The target is a DUF4276 family protein from Cyanophyceae, and it sets a mixed chemical problem. Its binding site is largely greasy, with F16, L20, F25, F95, F123 and L126 lying mostly on helices, but acids are scattered through it: E9, E13, D74 and E102. A binder must bury apolar side chains against the grease without leaving the acids unanswered. The binder here is a 91-residue helical miniprotein.

Target sequence: MIRVNVFVEGQTEETFVRELLYNYFLEKNIYLNLILVKTSSTGKGGVMIYAKIKLQLNRKCLEDKTAIVTTMFDMYALPNDFPGCDSIPKTSDPFKKAEYLEQEMGKDIAHNNFIPNLLVHEFEGLLYSQPQVFAQWFDESVVSILQADRKPLLLLSILIIIH

Starting binder sequence: MSEEEKEFFELMAKIISGEVDDEILNRALKLLRELSKENEDPAILFGVGMLILSSEKYPEIFKNMSPEELKKALKIYIESGKRFFERILER

In silico complex, binder last:
């Protein structure tokens, strides 16, 4: 049984991992241990500070060197003191941005059992545009999904999302 | 359509429109798990789950997404899941 300590930002991310991922990994003899990052003495509300996250990651890596420590942090919501945040590559590929930031965190948390992992987003163009409400975009989205080459059974659930 | 599928559809419509709280989100995630018991690709489960989570976190972005932007977001979330699975499984 391999133990993997997964640091998450909040309870909704914890629920996400628990409901969707826990059993998948457990069937492969991998136990996910979910750890909610502490941001204040009350443990509620507050600005994420990388220096405080780093202490928690380091402590957990040293607690059990046979266990993996990884993260599921939102790339779009990283704290201002995150390593390398001033030098993010100028690219349209969000995965190259994520890889850079993951490499910088991995250099900073320098433990053999640490695997940096960010949840990848691409919102930059959308954040600066005015909200645009397409009254019919749900219908167009349904058509687009139905025309996708991938047709696993779960794609029908995506139809539910669109309409 | 089953009653669970109807409920999931209604919850997702609320979530995408920005009408979401912890109860709605938690219920949607549980229904997604239940509806996918037939060995769905885990990366697709991850992607749809990320869409649910992100829609709650960034409602102003998601309610204004075009169909093409939504499709792009879902593809990115599926790939984000594949990266996580590969990193953990290839230990």
């Amino acid at each position: 049984m391999i133990r993997v300590n997964v640091f998450v930002e909040g309870q909704t991310e914890e629920t996400f991992v628990r409901e969707l991922l826990y059993n998948y990994f457990l069937e492969k003899n991998i136990y996910l241990n979910l750890i909610l990052v502490k941001t204040s003495s009350t443990g509620k509300g507050g600005v994420m500070i990388y220096a405080k996250i780093k202490l928690q990651l380091n402590r957990k890596c040293l607690e059990d060197k046979t266990a993996i420590v990884t993260t599921m942090f939102d790339m779009y919501a990283l704290p201002n003191d995150f390593p390398g945040c001033d030098s993010i590559p100028k690219t349209s590929d969000p995965f190259k941005k994520a890889e850079y930031l993951e490499q910088e965190m991995g250099k900073d948390i320098a433990h053999n059992n640490f695997i940096p992992n960010l949840l990848v987003h691409e919102f930059e163009g959308l954040l600066y545009s005015q909200p645009q409400v397409f009254a019919q975009w749900f219908d167009e989205s349904v058509v687009s999904i139905l025309q996708a080459d991938r047709k696993p059974l779960l794609l029908l659930s995506i139809l539910i999302i669109i309409h | 359509m089953s009653e669970e599928e109807k409920e999931f559809f209604e919850l997702m419509a609320k979530i995408i429109s920005g009408e979401v709280d912890d109860e709605i989100l938690n219920r949607a995630l549980k229904l997604l798990r239940e509806l996918s018991k037939e060995n769905e690709d885990p990366a697709i489960l991850f992607g749809v789950g990320m869409l649910i989570l992100s829609s709650e976190k960034y409602p102003e972005i998601f309610k204004n997404m075009s169909p093409e932007e939504l499709k792009k977001a879902l593809k990115i979330y599926i790939e984000s899941g594949k990266r996580f699975f590969e990193r953990i499984l290839e230990r």

The structures and outcomes below are all computed, not measured: plausible predictions that no experiment has checked.

## Trial 1: K72R

Would the K72R variant be preferred over the current lead for engaging the target? No; neither is predicted to bind better, so the lead stays. K72, on the binder's helix 5, makes only slight contact with the target's E122, and R72 settles on nothing. Both side chains are long and positively charged, so the mutation probably changes little that this edge of the interface depends on.

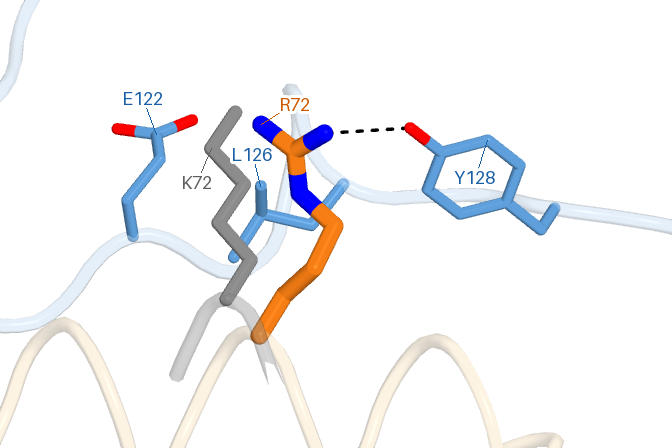
Close-up of K72R, with the old side chain in gray, the new one in orange and target residues E122, L126 and Y128 in blue. Throughout, dashed lines are the polar contacts of just the one model drawn; a bond that most other predictions lack is treated as absent in the text.

## Trial 2: F9N

Does F9N make this binder a weaker binder of the target? No, predicted binding is about unchanged, and the lead is kept. F9 sits on helix 1 and only grazes the target's L159. N9 rests against the target's I161 instead, while the pose shifts and the binder's P67 gains contact with I162. A large aromatic ring with so little to cover is probably cheap to lose.

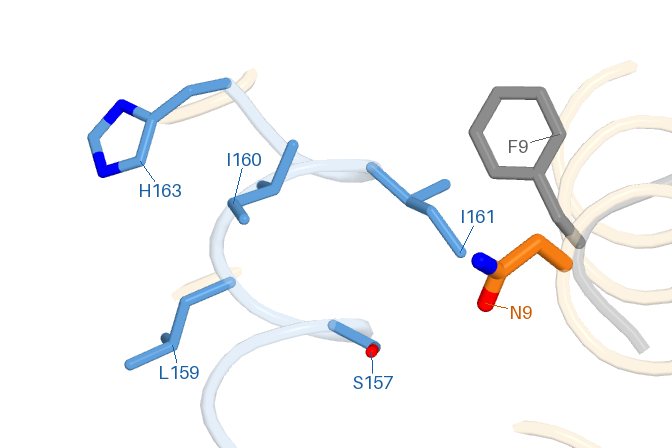
Close-up of F9N near target residues S157, L159, I160, I161 and H163.

## Trial 3: E38K, M65I and S66F

Is it correct to say that the variant carrying E38K, M65I and S66F outperforms the current lead in binding the target? Incorrect; it is predicted to underperform, and the lead stands. All three positions are in loops. M65 covers the target's F123 and L126, but I65 reaches neither. S66 loses a faint contact with F134, and residue 38 touches nothing in either form. The pose also moves, costing L29 its contact with T15 and K57 its salt bridge with E13. Lost apolar cover at position 65 may contribute, but the three mutations cannot be separated.

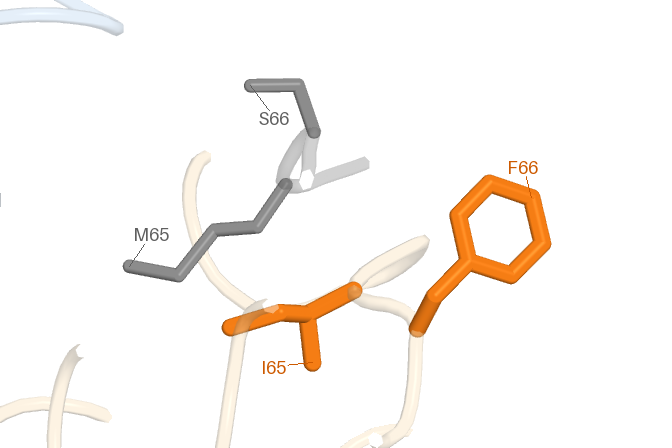
Close-up of M65I and S66F, with the old binder laid onto the new pose and no target residue close enough to be drawn.

## Trial 4: R87K

What is the expected affinity change for the R87K variant? None to speak of, so the lead is unchanged. On helix 5, R87 forms a salt bridge with the target's E102, hydrogen-bonds to N117 and lies against I115. K87 does all of this and adds a hydrogen bond to the backbone of P116. Keeping the positive charge probably preserves most of what arginine offers here.

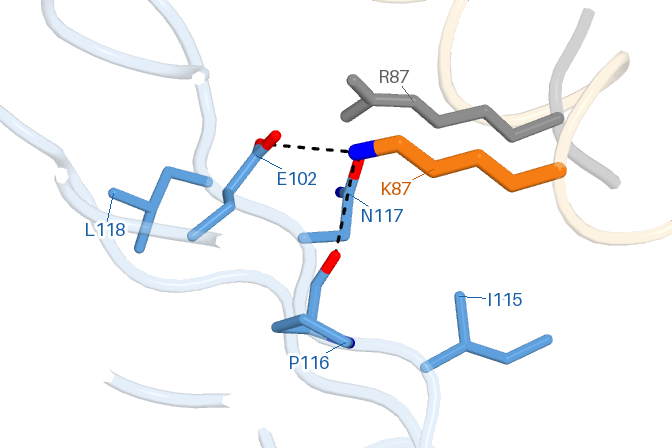
Close-up of R87K among target residues E102, I115, P116, N117 and L118.

## Trial 5: L32M, L53I and R91L

Claim: the variant with L32M, L53I and R91L and the current lead bind the target about equally. True or false? False; the variant is predicted to bind worse and is set aside. M32, on helix 2, still covers the target's L20. I53, on helix 3, keeps T12 and F16 but loses E13. At the chain's end, L91 trades I115 for I2 while holding I68. Elsewhere, F85 loses Y24 and I88 loses T70 as the pose shifts. The direct changes are modest, and the contacts do not show which mutation does the harm.

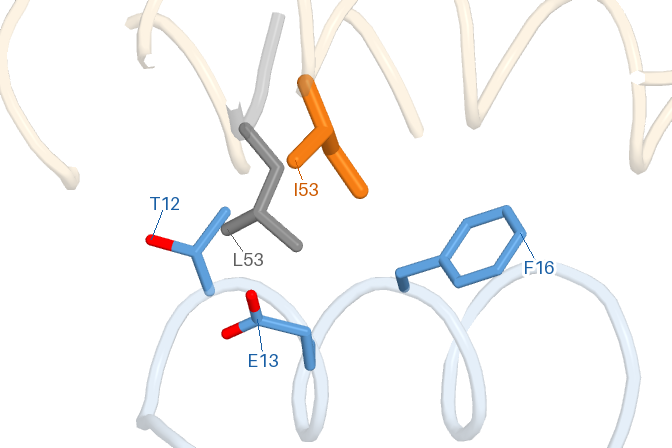
Close-up of L53I beside target residues T12, E13 and F16.

## Trial 6: Y58H

Would the Y58H variant be preferred over the current lead for engaging the target? No, the lead is predicted to bind better and remains in place. Y58, in the loop after helix 3, hydrogen-bonds to the target's D74 and lies against Y76 and F123. H58 makes none of these contacts, and the neighboring K57 loses its salt bridge with D74 as the pose shifts. The smaller imidazole ring probably cannot replace tyrosine's combination of aromatic bulk and a hydroxyl group.

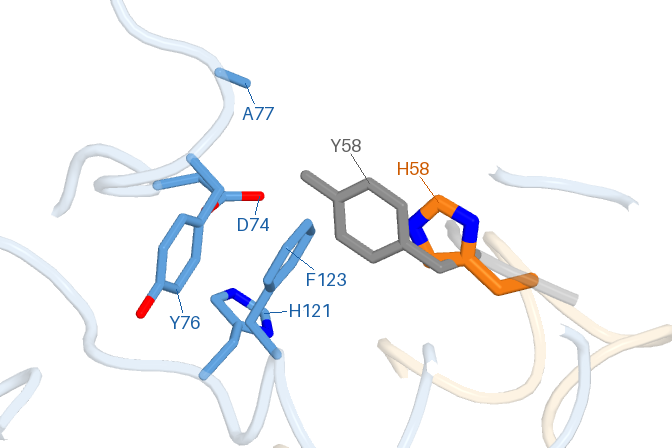
Close-up of Y58H near target residues D74, Y76, A77, H121 and F123.

## Trial 7: P67Y

Does P67Y make this binder a weaker binder of the target? No, binding is predicted to be about the same, and the lead holds. P67, at the start of helix 5, has only a glancing contact with the target's W137. Y67 reaches a different patch, lying against R150, L153 and L154. The new contacts bring no predicted gain, and they do not explain why; perhaps this rim adds little to binding.

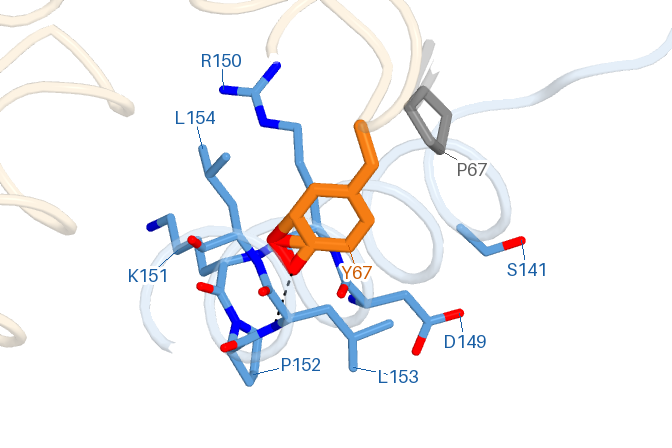
Close-up of P67Y near target residues S141, D149, R150, K151, P152, L153 and L154.

## Trial 8: R87Q

Is it correct to say that the R87Q variant outperforms the current lead in binding the target? Incorrect; predicted performance is on par, and the lead is retained. Q87 still covers the target's I115, but without a charge it gives up the salt bridge with E102, and the hydrogen bond to N117 goes too. The binder's R83 also pairs with E102 in the starting design, so that acid may already be answered well enough.

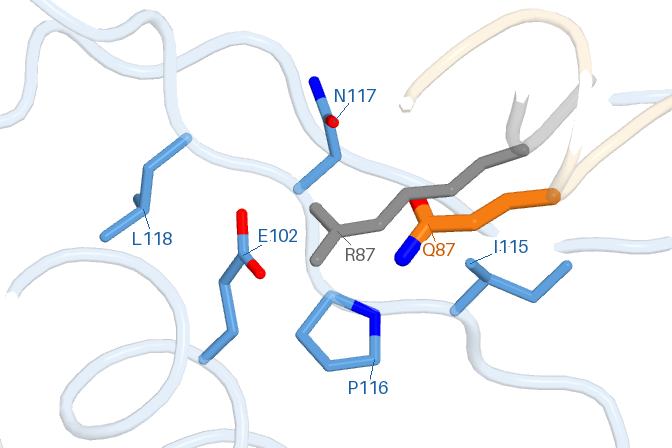
Close-up of R87Q among target residues E102, I115, P116, N117 and L118.

## Trial 9: P67N

What is the expected affinity change for the P67N variant? None of note, so the lead carries on. N67 swaps proline's light touch on the target's W137 for equally light ones on K151 and L154. Elsewhere F8 gains I158, while I76 loses E122. Proline, tyrosine and asparagine differ greatly in size and polarity, yet all three are predicted to serve about equally well here, which suggests that position 67 is peripheral.

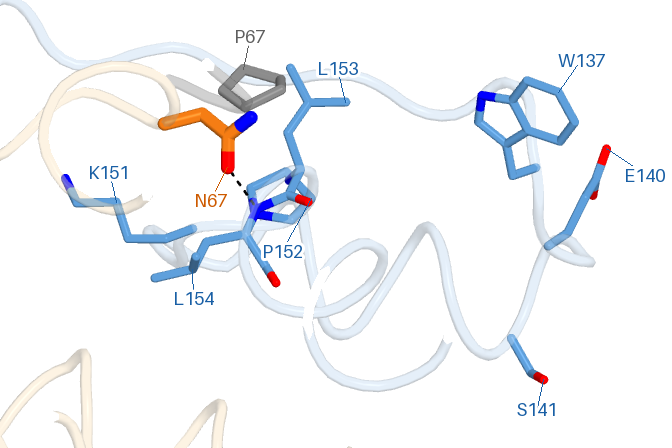
Close-up of P67N near target residues W137, E140, S141, K151, P152, L153 and L154.

## Trial 10: L45A

Claim: the L45A variant and the current lead bind the target about equally. True or false? True, about equally by prediction, and the lead is not replaced. L45, on helix 3, only skims the target's L20, and the much smaller A45 does the same. M50 loses F16 and K57 loses its salt bridge with E13, without a clear predicted penalty. Leucine seems to gain little from its extra bulk here, so little is lost in trimming it.

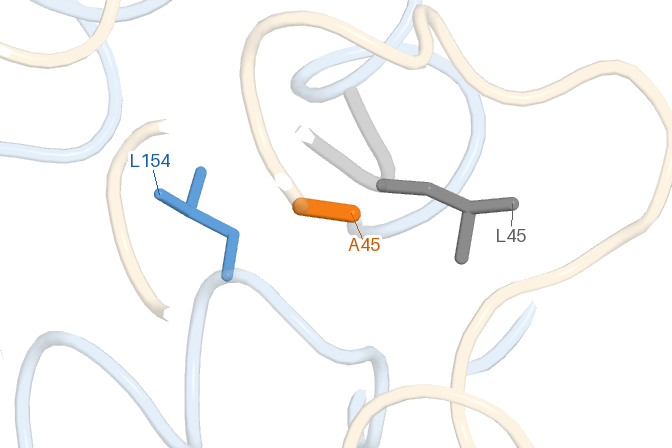
Close-up of L45A, with target residue L154 drawn.

## Trial 11: L45M

Would the L45M variant be preferred over the current lead for engaging the target? Yes, it is predicted to bind better, and it becomes the new lead. Where L45 merely skims the target's L20, M45 lies firmly against it. On helix 2, R33 also gains a hydrogen bond to the backbone of E19. Methionine's longer, flexible apolar chain probably covers L20 in a way that neither leucine nor alanine manages.

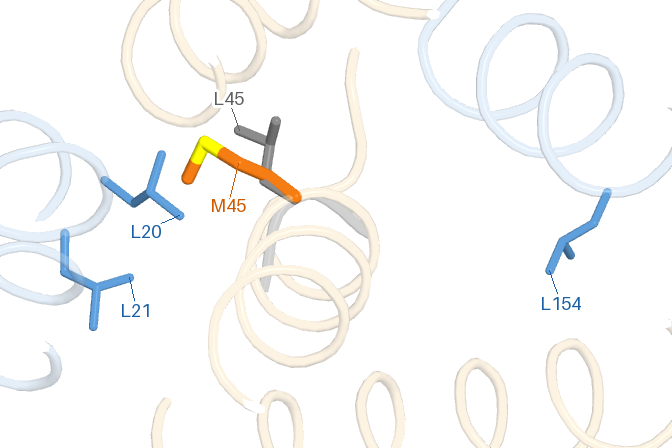
Close-up of L45M near target residues L20, L21 and L154.

## Trial 12: K57E

Does K57E make this binder a weaker binder of the target? Yes, weaker by prediction, so the lead with M45 stays. K57, on helix 3, forms salt bridges with three target acids: E9, E13 and D74. E57 puts a negative charge close to E13 and D74. The pose shifts, R33 loses its hydrogen bond to E19's backbone, and Y58 loses its packing against D74. Repulsion in place of attraction is the likely cause.

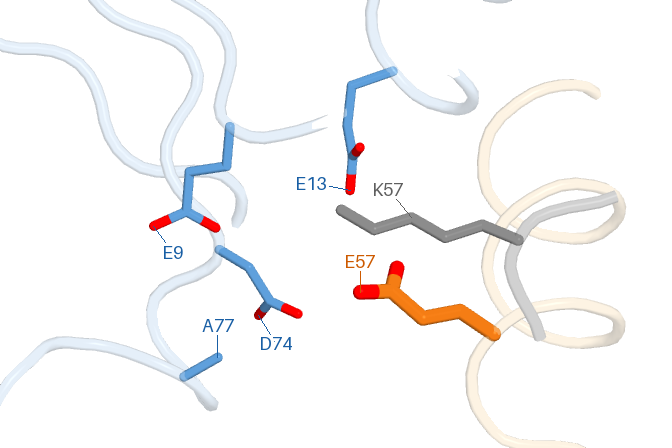
Close-up of K57E among target residues E9, E13, D74 and A77.

## Trial 13: E5K

Is it correct to say that the E5K variant outperforms the current lead in binding the target? Incorrect; the two are predicted to be on par, and the lead is kept. E5, near the start of helix 1, hydrogen-bonds to the target's H163 and lies against it. K5 touches nothing, and R91 loses a hydrogen bond to the backbone of N112, though M65 gains L126. The H163 contact probably contributes little, since losing it costs nothing clear.

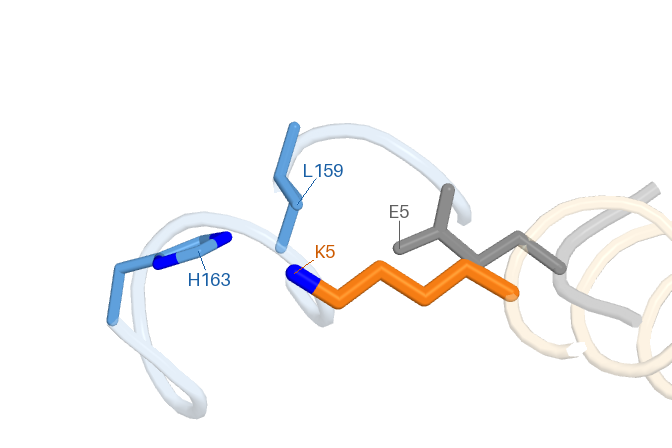
Close-up of E5K near target residues L159 and H163.

## Trial 14: L35F, P42K and L53V

What is the expected affinity change for the variant with L35F, P42K and L53V? A large decrease, so the lead remains. The contacts at the mutated positions hardly show why. Residue 35 touches no target residue before or after, K42 still covers the target's Y24, and V53 keeps T12, E13 and F16. The losses lie elsewhere: L29 leaves L20, F85 leaves Y24, and R33 drops its hydrogen bond to E19's backbone. F35 may disturb the binder's own packing, but the combination cannot settle that.

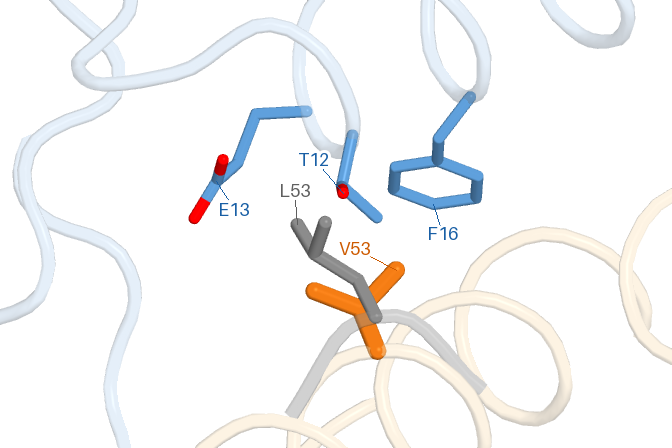
Close-up of L53V beside target residues T12, E13 and F16.

## Trial 15: E5Q, K75A and E79M

Claim: the variant with E5Q, K75A and E79M and the current lead bind the target about equally. True or false? False; the variant is predicted to bind better and becomes the new lead. On helix 5, K75 touches nothing, whereas A75 settles against the target's F134, F138 and L146. E79 meets only F95; M79 adds F138, D139 and V142. Q5 gives up H163 for a slight touch on L153. Swapping charged side chains for apolar ones beside a greasy patch probably helps, though the trial does not divide the credit.

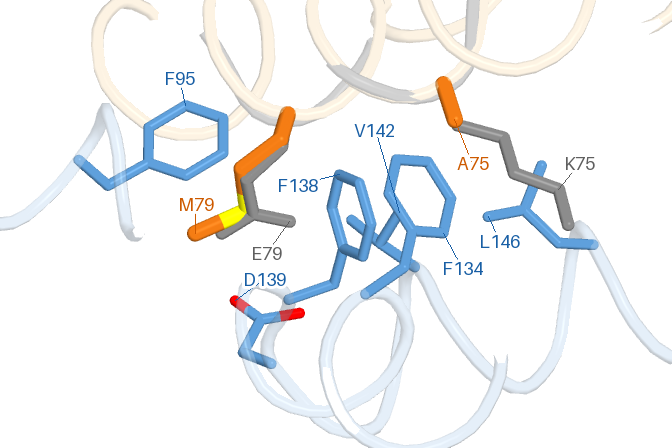
Close-up of E79M and K75A near target residues F95, F134, F138, D139, V142 and L146, with the old binder laid onto the new pose.

## Trial 16: I61V

Would the I61V variant be preferred over the current lead for engaging the target? No; neither is predicted to bind better, and the lead stays. I61, on helix 4, covers the target's Y76 and F123, while V61 keeps only F123. Valine is slightly smaller but just as apolar, so holding the F123 contact may be enough.

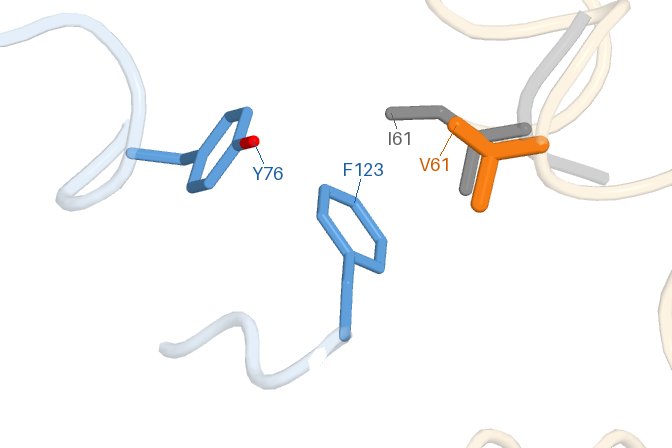
Close-up of I61V beside target residues Y76 and F123.

## Trial 17: L89I

Does L89I make this binder a weaker binder of the target? No, predicted binding is about unchanged, and the lead is not replaced. Near the end of helix 5, L89 lies against the target's F25; I89 does too, and also meets K28. E56 gains a hydrogen bond to T12, while L25 loses T12 and E40 loses L154. The two side chains are apolar and equal in size, which probably explains the tie.

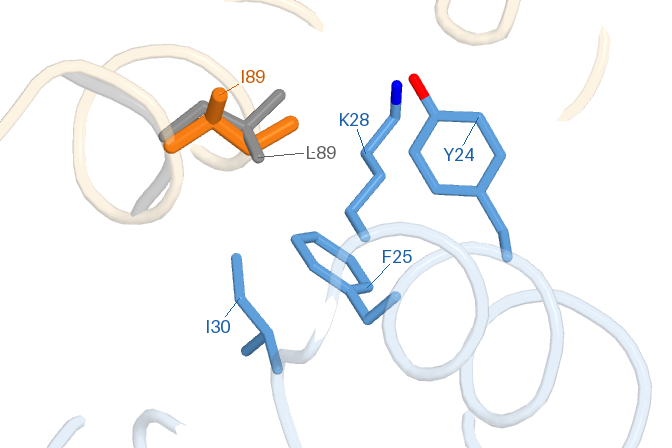
Close-up of L89I near target residues Y24, F25, K28 and I30.

## What this target wants from a binder

The best design overall is the lead set in trial 15, which carries L45M, E5Q, K75A and E79M. It is predicted to bind far better than the starting design.

Final binder sequence: MSEEQKEFFELMAKIISGEVDDEILNRALKLLRELSKENEDPAIMFGVGMLILSSEKYPEIFKNMSPEELKKALAIYIMSGKRFFERILER

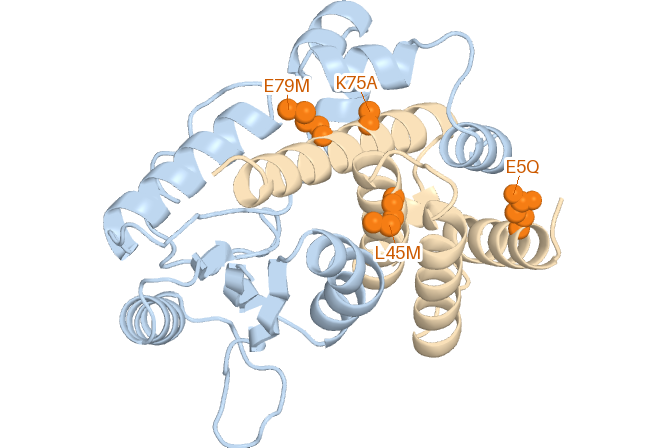
The whole final complex, with the target in pale blue, the binder in pale orange and the side chains that differ from the start as orange spheres.

The predictions favor a positive charge at position 57, facing the target's E9, E13 and D74; an acid there is the clearest thing to avoid. They also favor tyrosine at 58, where histidine loses every contact. At 45, a long, flexible apolar chain suits L20 better than leucine or alanine.

On helix 5, apolar side chains at 75 and 79 appear to suit the patch around F95, F134, F138 and V142, but they were tested only together, alongside E5Q. Positions 61 and 89 tolerate a change of apolar shape. Position 87 accepts arginine, lysine or glutamine, so its salt bridge looks dispensable while R83 is present. Positions 5, 9, 67 and 72 also look forgiving, and new contacts at such edges need not bring a gain.

More caution is due where losses came from grouped mutations. Leucine at 53 and methionine at 65 are sensible to keep, though neither was tested alone. The same goes for L35 and P42, whose group fared worst while its direct contacts barely changed: a binder can apparently be weakened without any obvious loss at the mutated positions.